Side-chain changes in a minibinder modelled against a PTS EIIA type-2 domain

The starting design is a 65-residue minibinder that lays two helices, joined by a loop, against a PTS EIIA type-2 domain-containing protein from Selenomonadales. All structures here are computer models, and every effect on binding is predicted from them rather than measured.

Target sequence: MELFKEDTICLDLKAQNKAEVIGKMVNMLDKAGVLNDKKAYELAVWAREEKTTTGIGFGIAIPHAKTNAVKEPRVAIAIVKDGVDYQSEDGSLAYLIFMIAACDGEDDLHLRVLARLSRKLIDPVFRSKLLHASDKQEIMIYLKQT

Starting binder sequence: SREEEARAAARHFLFAEALLKRLKQIGRDFASSERSREFREMMAELDRLEREFRRAYEEFLRRNQ

On the binder's first helix, Phe15, Leu19 and Leu20 cover a nonpolar patch formed by target Ile56, Phe58, Leu121 and Ile122. Further along, binder Ile26, Asp29 and Phe30 meet the strands around target His64. The binder's loop passes target Asp107, and its second helix runs beside the target helix bearing Leu111, Leu114 and Arg119. Each round alters the best design so far, the incumbent, and is compared with it.

Round 1 makes L19Q/D29E, and predicted affinity falls. Binder Gln19 lies against target Ile56 and Phe58 but gives up leucine's contacts with Leu121 and Ile122. Binder Glu29 keeps the salt bridge to target Arg48 and the hydrogen bond to His64. A polar amide on the nonpolar patch is the likelier cause, although the changes are not separated.

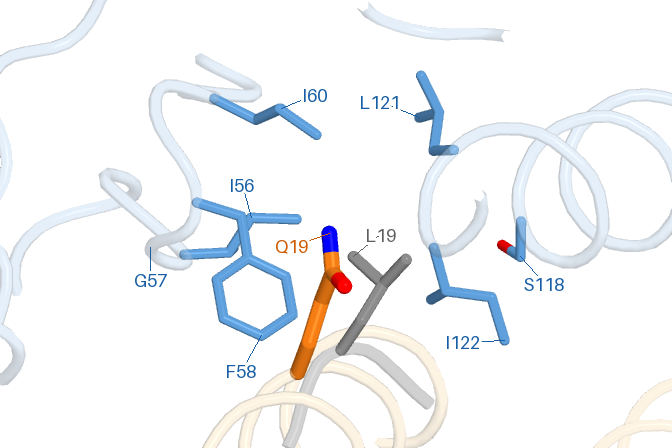
L19Q, with the old side chain in gray, the new one in orange, and target residues including Ile56, Phe58, Leu121 and Ile122 in blue. The close-ups each come from a single predicted structure, whose polar contacts are dashed; the text goes by what most predictions agree on, which may be fewer bonds.

Round 2 tries L49E on the second helix, and the modelled interaction is about as strong as before. The glutamate still rests against target Arg119 and adds a salt bridge to it. That pairing may only compensate for the loss of leucine's nonpolar surface. The change is not kept.

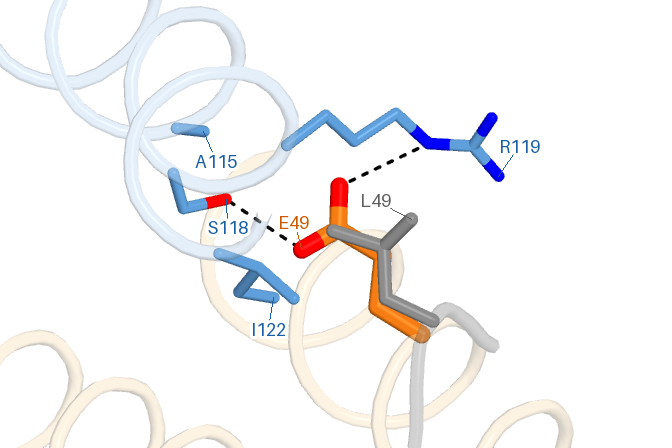
L49E beside target Ala115, Ser118, Arg119 and Ile122.

In round 3, R22W leaves predicted affinity essentially level. Binder Arg22, on the first helix, donates hydrogen bonds to the backbone of target Thr53 and Gly55. Tryptophan instead leans on Thr53 and Thr54 of that loop, while retaining contact with Ile56. One kind of contact seems to substitute for the other, and the start remains the incumbent.

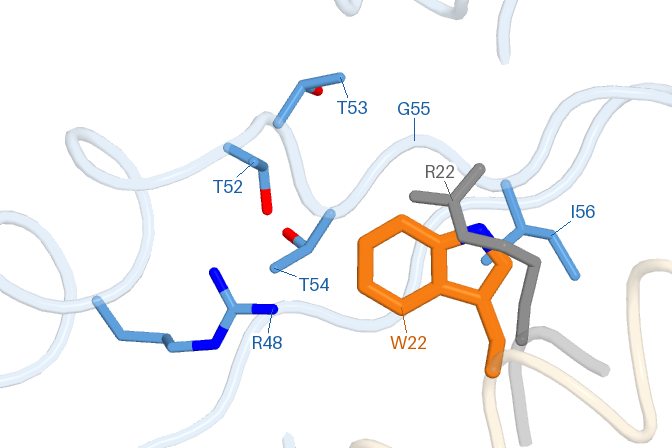
R22W near target Thr53, Thr54, Gly55 and Ile56.

With L23Y in round 4, the design is about as likely to bind, by the model. Binder Leu23 touches target Ser118, and tyrosine extends to Leu114 and Leu121 as well, while binder Ile26 loses its contact with target Leu114. There appears to be room for a ring but no net benefit, so leucine stays.

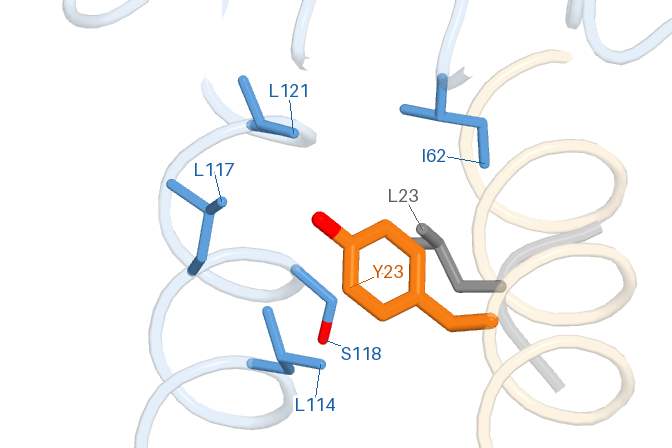
L23Y among target Ile62, Leu114, Ser118 and Leu121.

Round 5 combines L20K/F30N, and the design is far less likely to bind, by the model. In the incumbent, binder Leu20 contacts target Ile122, and binder Phe30 sits among target His64, Lys66, Ile100 and Ala102. The variant cannot be placed reliably, so its contacts are unknown. Making both nonpolar sites polar plausibly removes too much buried surface, but neither change can be blamed alone.

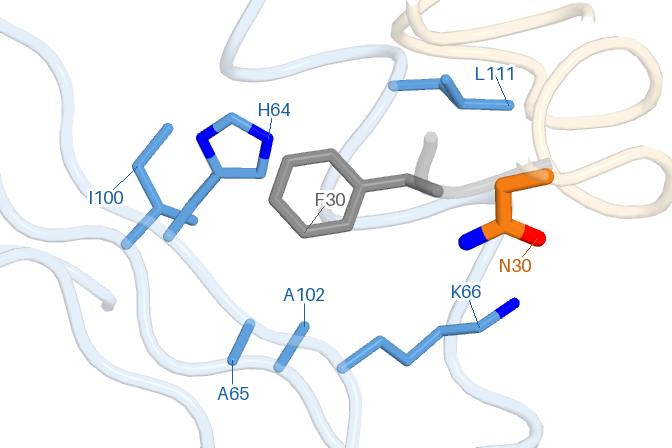
F30N, with the variant laid onto the earlier design's pose, near target His64, Lys66, Ile100 and Ala102.

Round 6 makes F30L, and predicted affinity rises sharply. At the end of the first helix, leucine keeps target His64, Lys66 and Ile100, gives up Ala102, and gains Ala65 and His110. Its backbone hydrogen bond moves from target Lys66 to His110. Binder Ser32 also switches its hydrogen bonds from target Asp107 to Asp108 and touches Glu106. A smaller side chain that is still nonpolar probably lets the helix end and loop settle better. This variant becomes the incumbent.

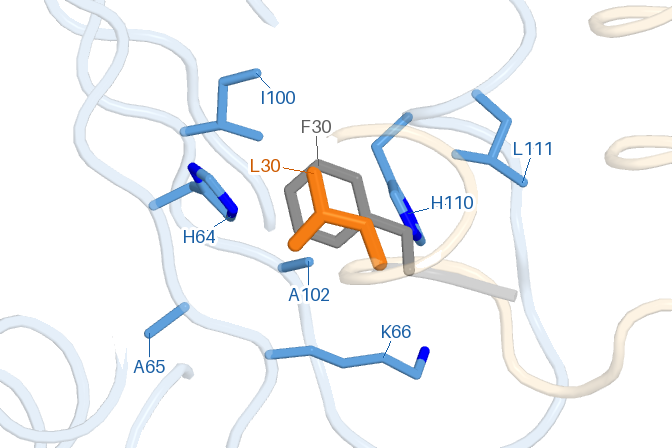
F30L among target His64, Ala65, Lys66, Ile100 and His110.

In round 7, L19Y/F39T weakens the modelled interaction. Binder Tyr19 retains target Leu121 and Ile122, reaches Ile56 and Phe58, and hydrogen bonds to the backbone of Ser118 and Ile122. However, binder Phe15 loses target Ile122 and Arg127, and on the second helix Thr39 only grazes target Leu111, where Phe39 made firm contact. Crowding by tyrosine, loss of the phenylalanine ring, or both could outweigh the new contacts.

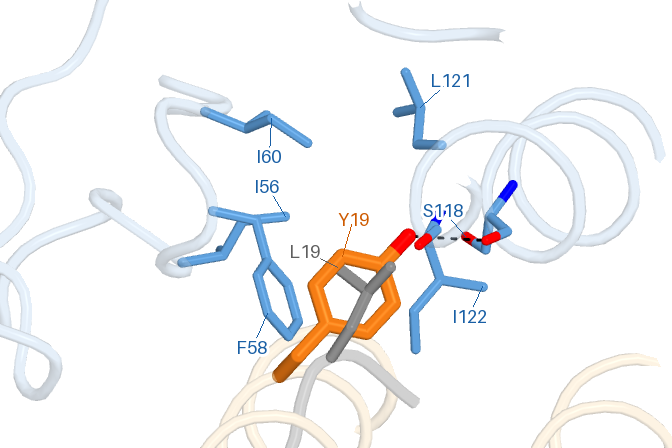
L19Y with target Ile56, Phe58, Ser118, Leu121 and Ile122.

Round 8 tests I26N, which lowers predicted affinity. Binder Ile26 spans target Ile62, His64 and Leu114, whereas asparagine retains only His64. Binder Leu30 also loses its packing against target His110. The amide seems a poor match for the aliphatic side chains where the target's strand and helix meet.

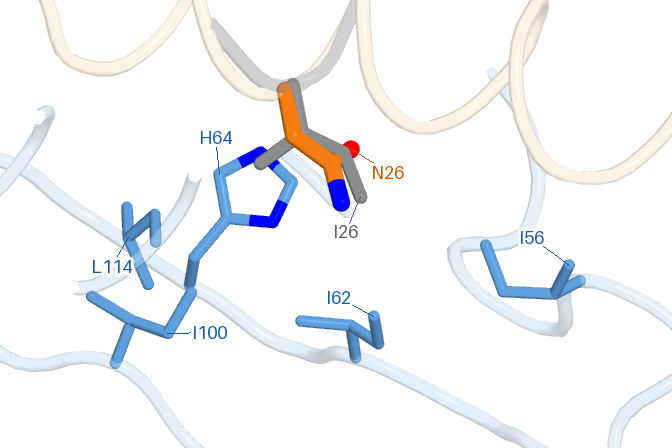
I26N facing target Ile62, His64 and Leu114.

M42Y, in round 9, makes little difference to the modelled interaction. From the second helix, tyrosine covers target Leu111, Leu114 and Ala115, just as methionine does. Binder Glu41 gains a salt bridge to target Arg112, while binder Ile26 loses target Leu114. The extra bulk appears to be accommodated without advantage and is not carried forward.

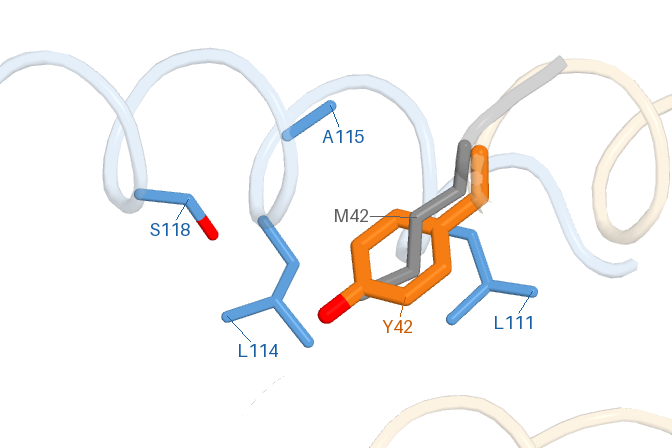
M42Y over target Leu111, Leu114, Ala115 and Ser118.

Round 10 introduces A31S in the binder's loop, and predicted affinity holds steady. Alanine and serine alike only skim target Lys66, Asp108 and Leu111. The added hydroxyl finds no hydrogen-bond partner on the target, which may be why it matters so little. The incumbent stands.

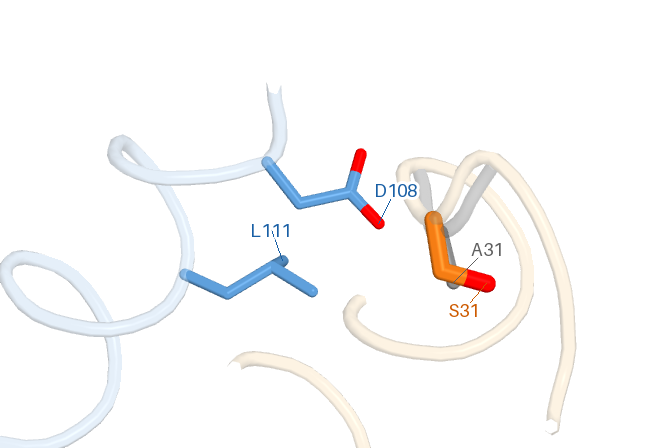
A31S near target Asp108 and Leu111.

Round 11 makes F39D, and the modelled interaction becomes much weaker. Binder Phe39 rests on target Leu111, which aspartate scarcely reaches. Binder Ser32 and Ser36 also lose their hydrogen bonds to target Asp108. The ring may both cover the leucine and brace the binder's loop, a reading consistent with the threonine variant in round 7.

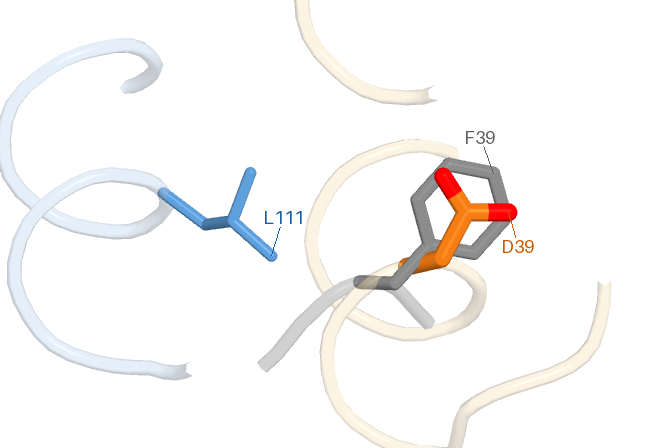
F39D beside target Leu111.

With R22A/M42Y in round 12, the design is about as likely to bind as the incumbent, by the model. Binder Ala22 still touches target Ile56 but cannot make arginine's hydrogen bonds to Thr53 and Gly55. Binder Tyr42 again preserves methionine's contacts. Together with round 3, this suggests that those hydrogen bonds contribute little. Neither change is kept.

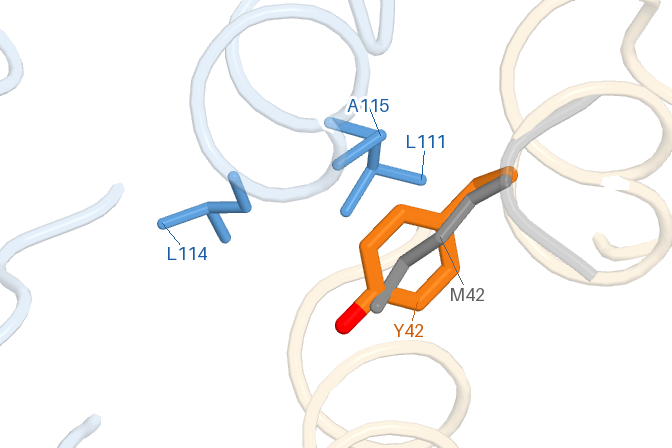
M42Y alongside target Leu111, Leu114 and Ala115.

Round 13 tries L20R, and predicted affinity drops. Leucine's contact with target Ile122 disappears, and arginine finds no lasting partner. Binder Leu19 loses target Leu121, and binder Leu30 loses target Ala65. Binder Lys21 and Arg22 form salt bridges to target Glu89, but these apparently do not make up for the lost nonpolar packing.

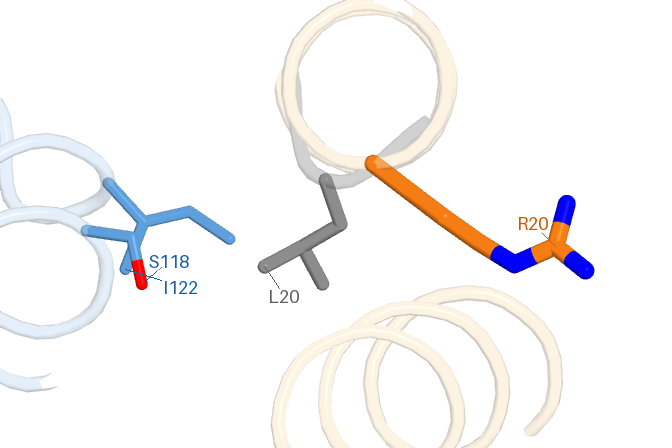
L20R near target Ser118 and Ile122.

In round 14, R22A/M42A leaves the modelled interaction much the same. Binder Ala22 again lacks the hydrogen bonds to the target loop, and binder Ala42 keeps target Leu111 while losing Leu114 and Ala115. Binder Glu45 now touches target Ala115, perhaps offsetting part of the loss. Neither long side chain seems essential, though the incumbent retains both.

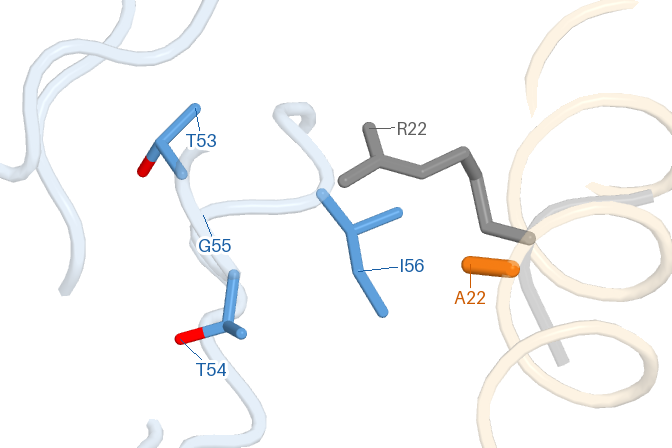
R22A beside target Thr53, Thr54, Gly55 and Ile56.

Round 15 pairs E38D/F53E on the second helix, and the modelled interaction gets stronger. Like the glutamate before it, binder Asp38 lies close to the similarly charged target Asp108 and forms a salt bridge with Arg112, but it also nestles against that arginine. Binder Glu53 touches target Ile122 as phenylalanine did, and binder Leu49 gains target Ser118. These small shifts do not clearly explain the gain or assign it to either change. Both pass into the new incumbent.

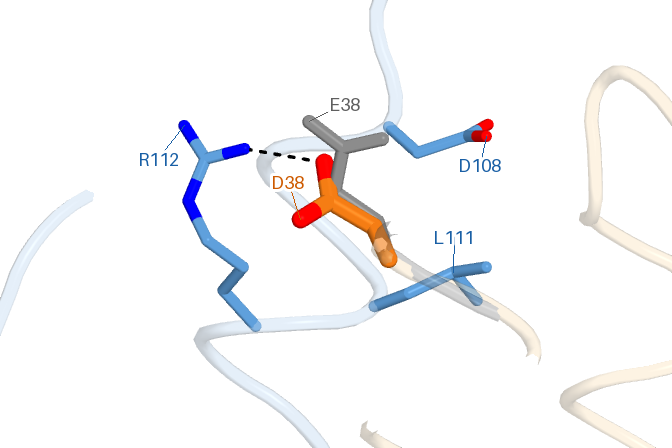
E38D with target Asp108, Leu111 and Arg112.

Round 16 makes L19E, and predicted affinity falls steeply. The glutamate leaves target Leu121 and Ile122 for Ile56 and Phe58, and comes near the negatively charged Asp90. Binder Phe15 loses target Arg127 too. Placing a carboxylate on a nonpolar patch, beside another acid, probably incurs both desolvation and repulsion.

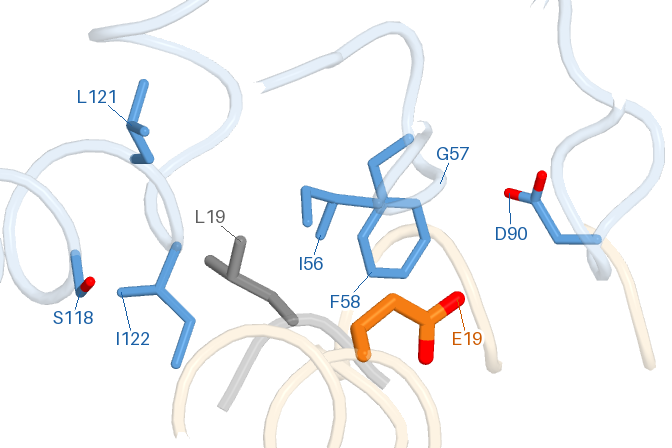
L19E among target Ile56, Phe58, Asp90, Leu121 and Ile122.

R11Q, in round 17, has no appreciable effect on predicted affinity. Binder Arg11 merely brushes target Phe58, and glutamine makes no consistent contact. This part of the first helix seems too peripheral to matter much, and the change is not retained.

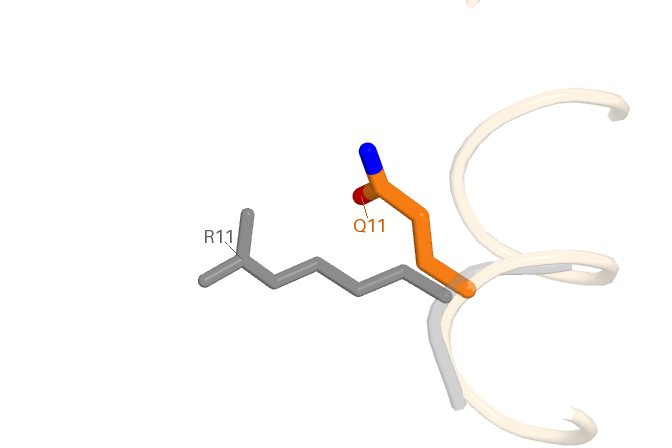
R11Q, with no target residue close enough to be drawn.

Round 18 tests M42A alone, and the design remains about as likely to bind, by the model. As in round 14, alanine holds target Leu111 and relinquishes Leu114 and Ala115, while binder Glu45 picks up target Ala115. With alanine, methionine and tyrosine faring alike, size appears unimportant here. Methionine stays.

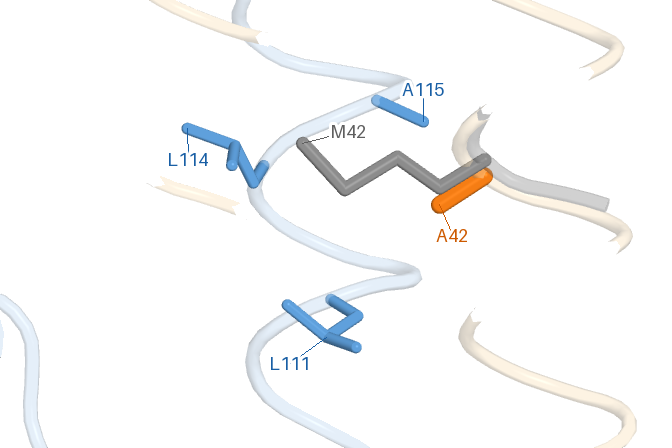
M42A over target Leu111, Leu114 and Ala115.

Round 19 combines L23E/D38E, and the modelled interaction weakens greatly. Binder Glu23 loses leucine's contact with target Ser118 and hardly reaches Ile62, while binder Glu38 stays near target Asp108 without the salt bridge to Arg112. Binder Ile26 also loses target His64, and binder Glu52 its salt bridge to target Arg119. Because earlier incumbents carried Glu38, a charge at binder position 23 in largely nonpolar surroundings is the likelier cause, though it is not tested alone.

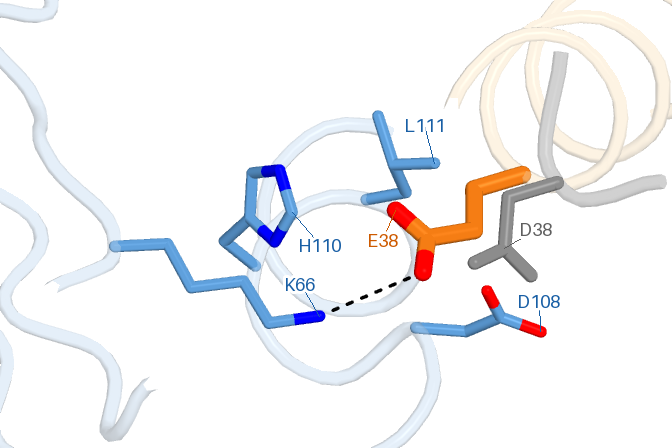
D38E, with the old binder laid onto the new pose, near target Lys66, Asp108, His110 and Leu111.

The best design overall is the one from round 15, which carries F30L/E38D/F53E and is far more likely to bind than the start, by the model. Its complex is predicted with confidence.

Final binder sequence: SREEEARAAARHFLFAEALLKRLKQIGRDLASSERSRDFREMMAELDRLEREERRAYEEFLRRNQ

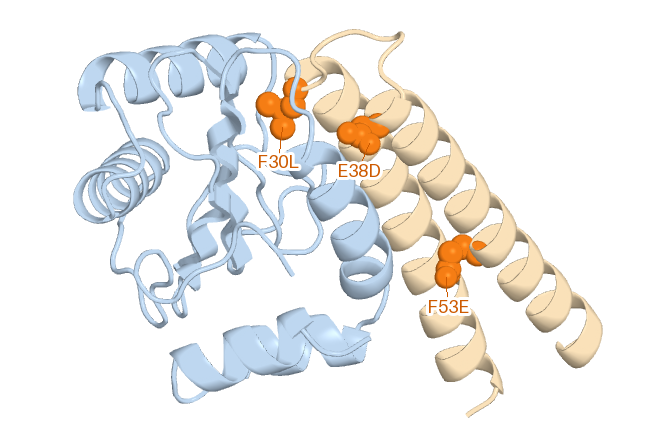
The whole final complex, with the target in pale blue, the binder in pale orange, and side chains that differ from the start as orange spheres.

Against this target, the predictions favor a nonpolar face along the binder's first helix. Leucines at binder positions 19 and 20 cover the patch at target Leu121 and Ile122, position 23 accepts leucine or tyrosine, and isoleucine at 26 meets target Ile62 and His64. At binder position 30, leucine is strongly preferred to phenylalanine for the site between the target's strands and His110. On the second helix, the predictions favor Phe39 against target Leu111, and Asp38 with Glu53 as a pair.

Polar contacts border this core in the final model: binder Asp29 with target Arg48 and His64, binder Ser32 and Ser36 with target Asp108, and the second helix's acidic residues with target Arg112 and Arg119. Binder positions 11, 22, 31, 42 and 49 tolerate the replacements tried, with no predicted gain. The predictions argue against glutamate at 19, arginine at 20, asparagine at 26 and aspartate at 39. Less certainly, since they appear only in paired changes, they also disfavor glutamine or tyrosine at 19, glutamate at 23, asparagine at 30 and threonine at 39. Added salt bridges or hydrogen bonds are not expected to repay the loss of nonpolar contact at these core positions.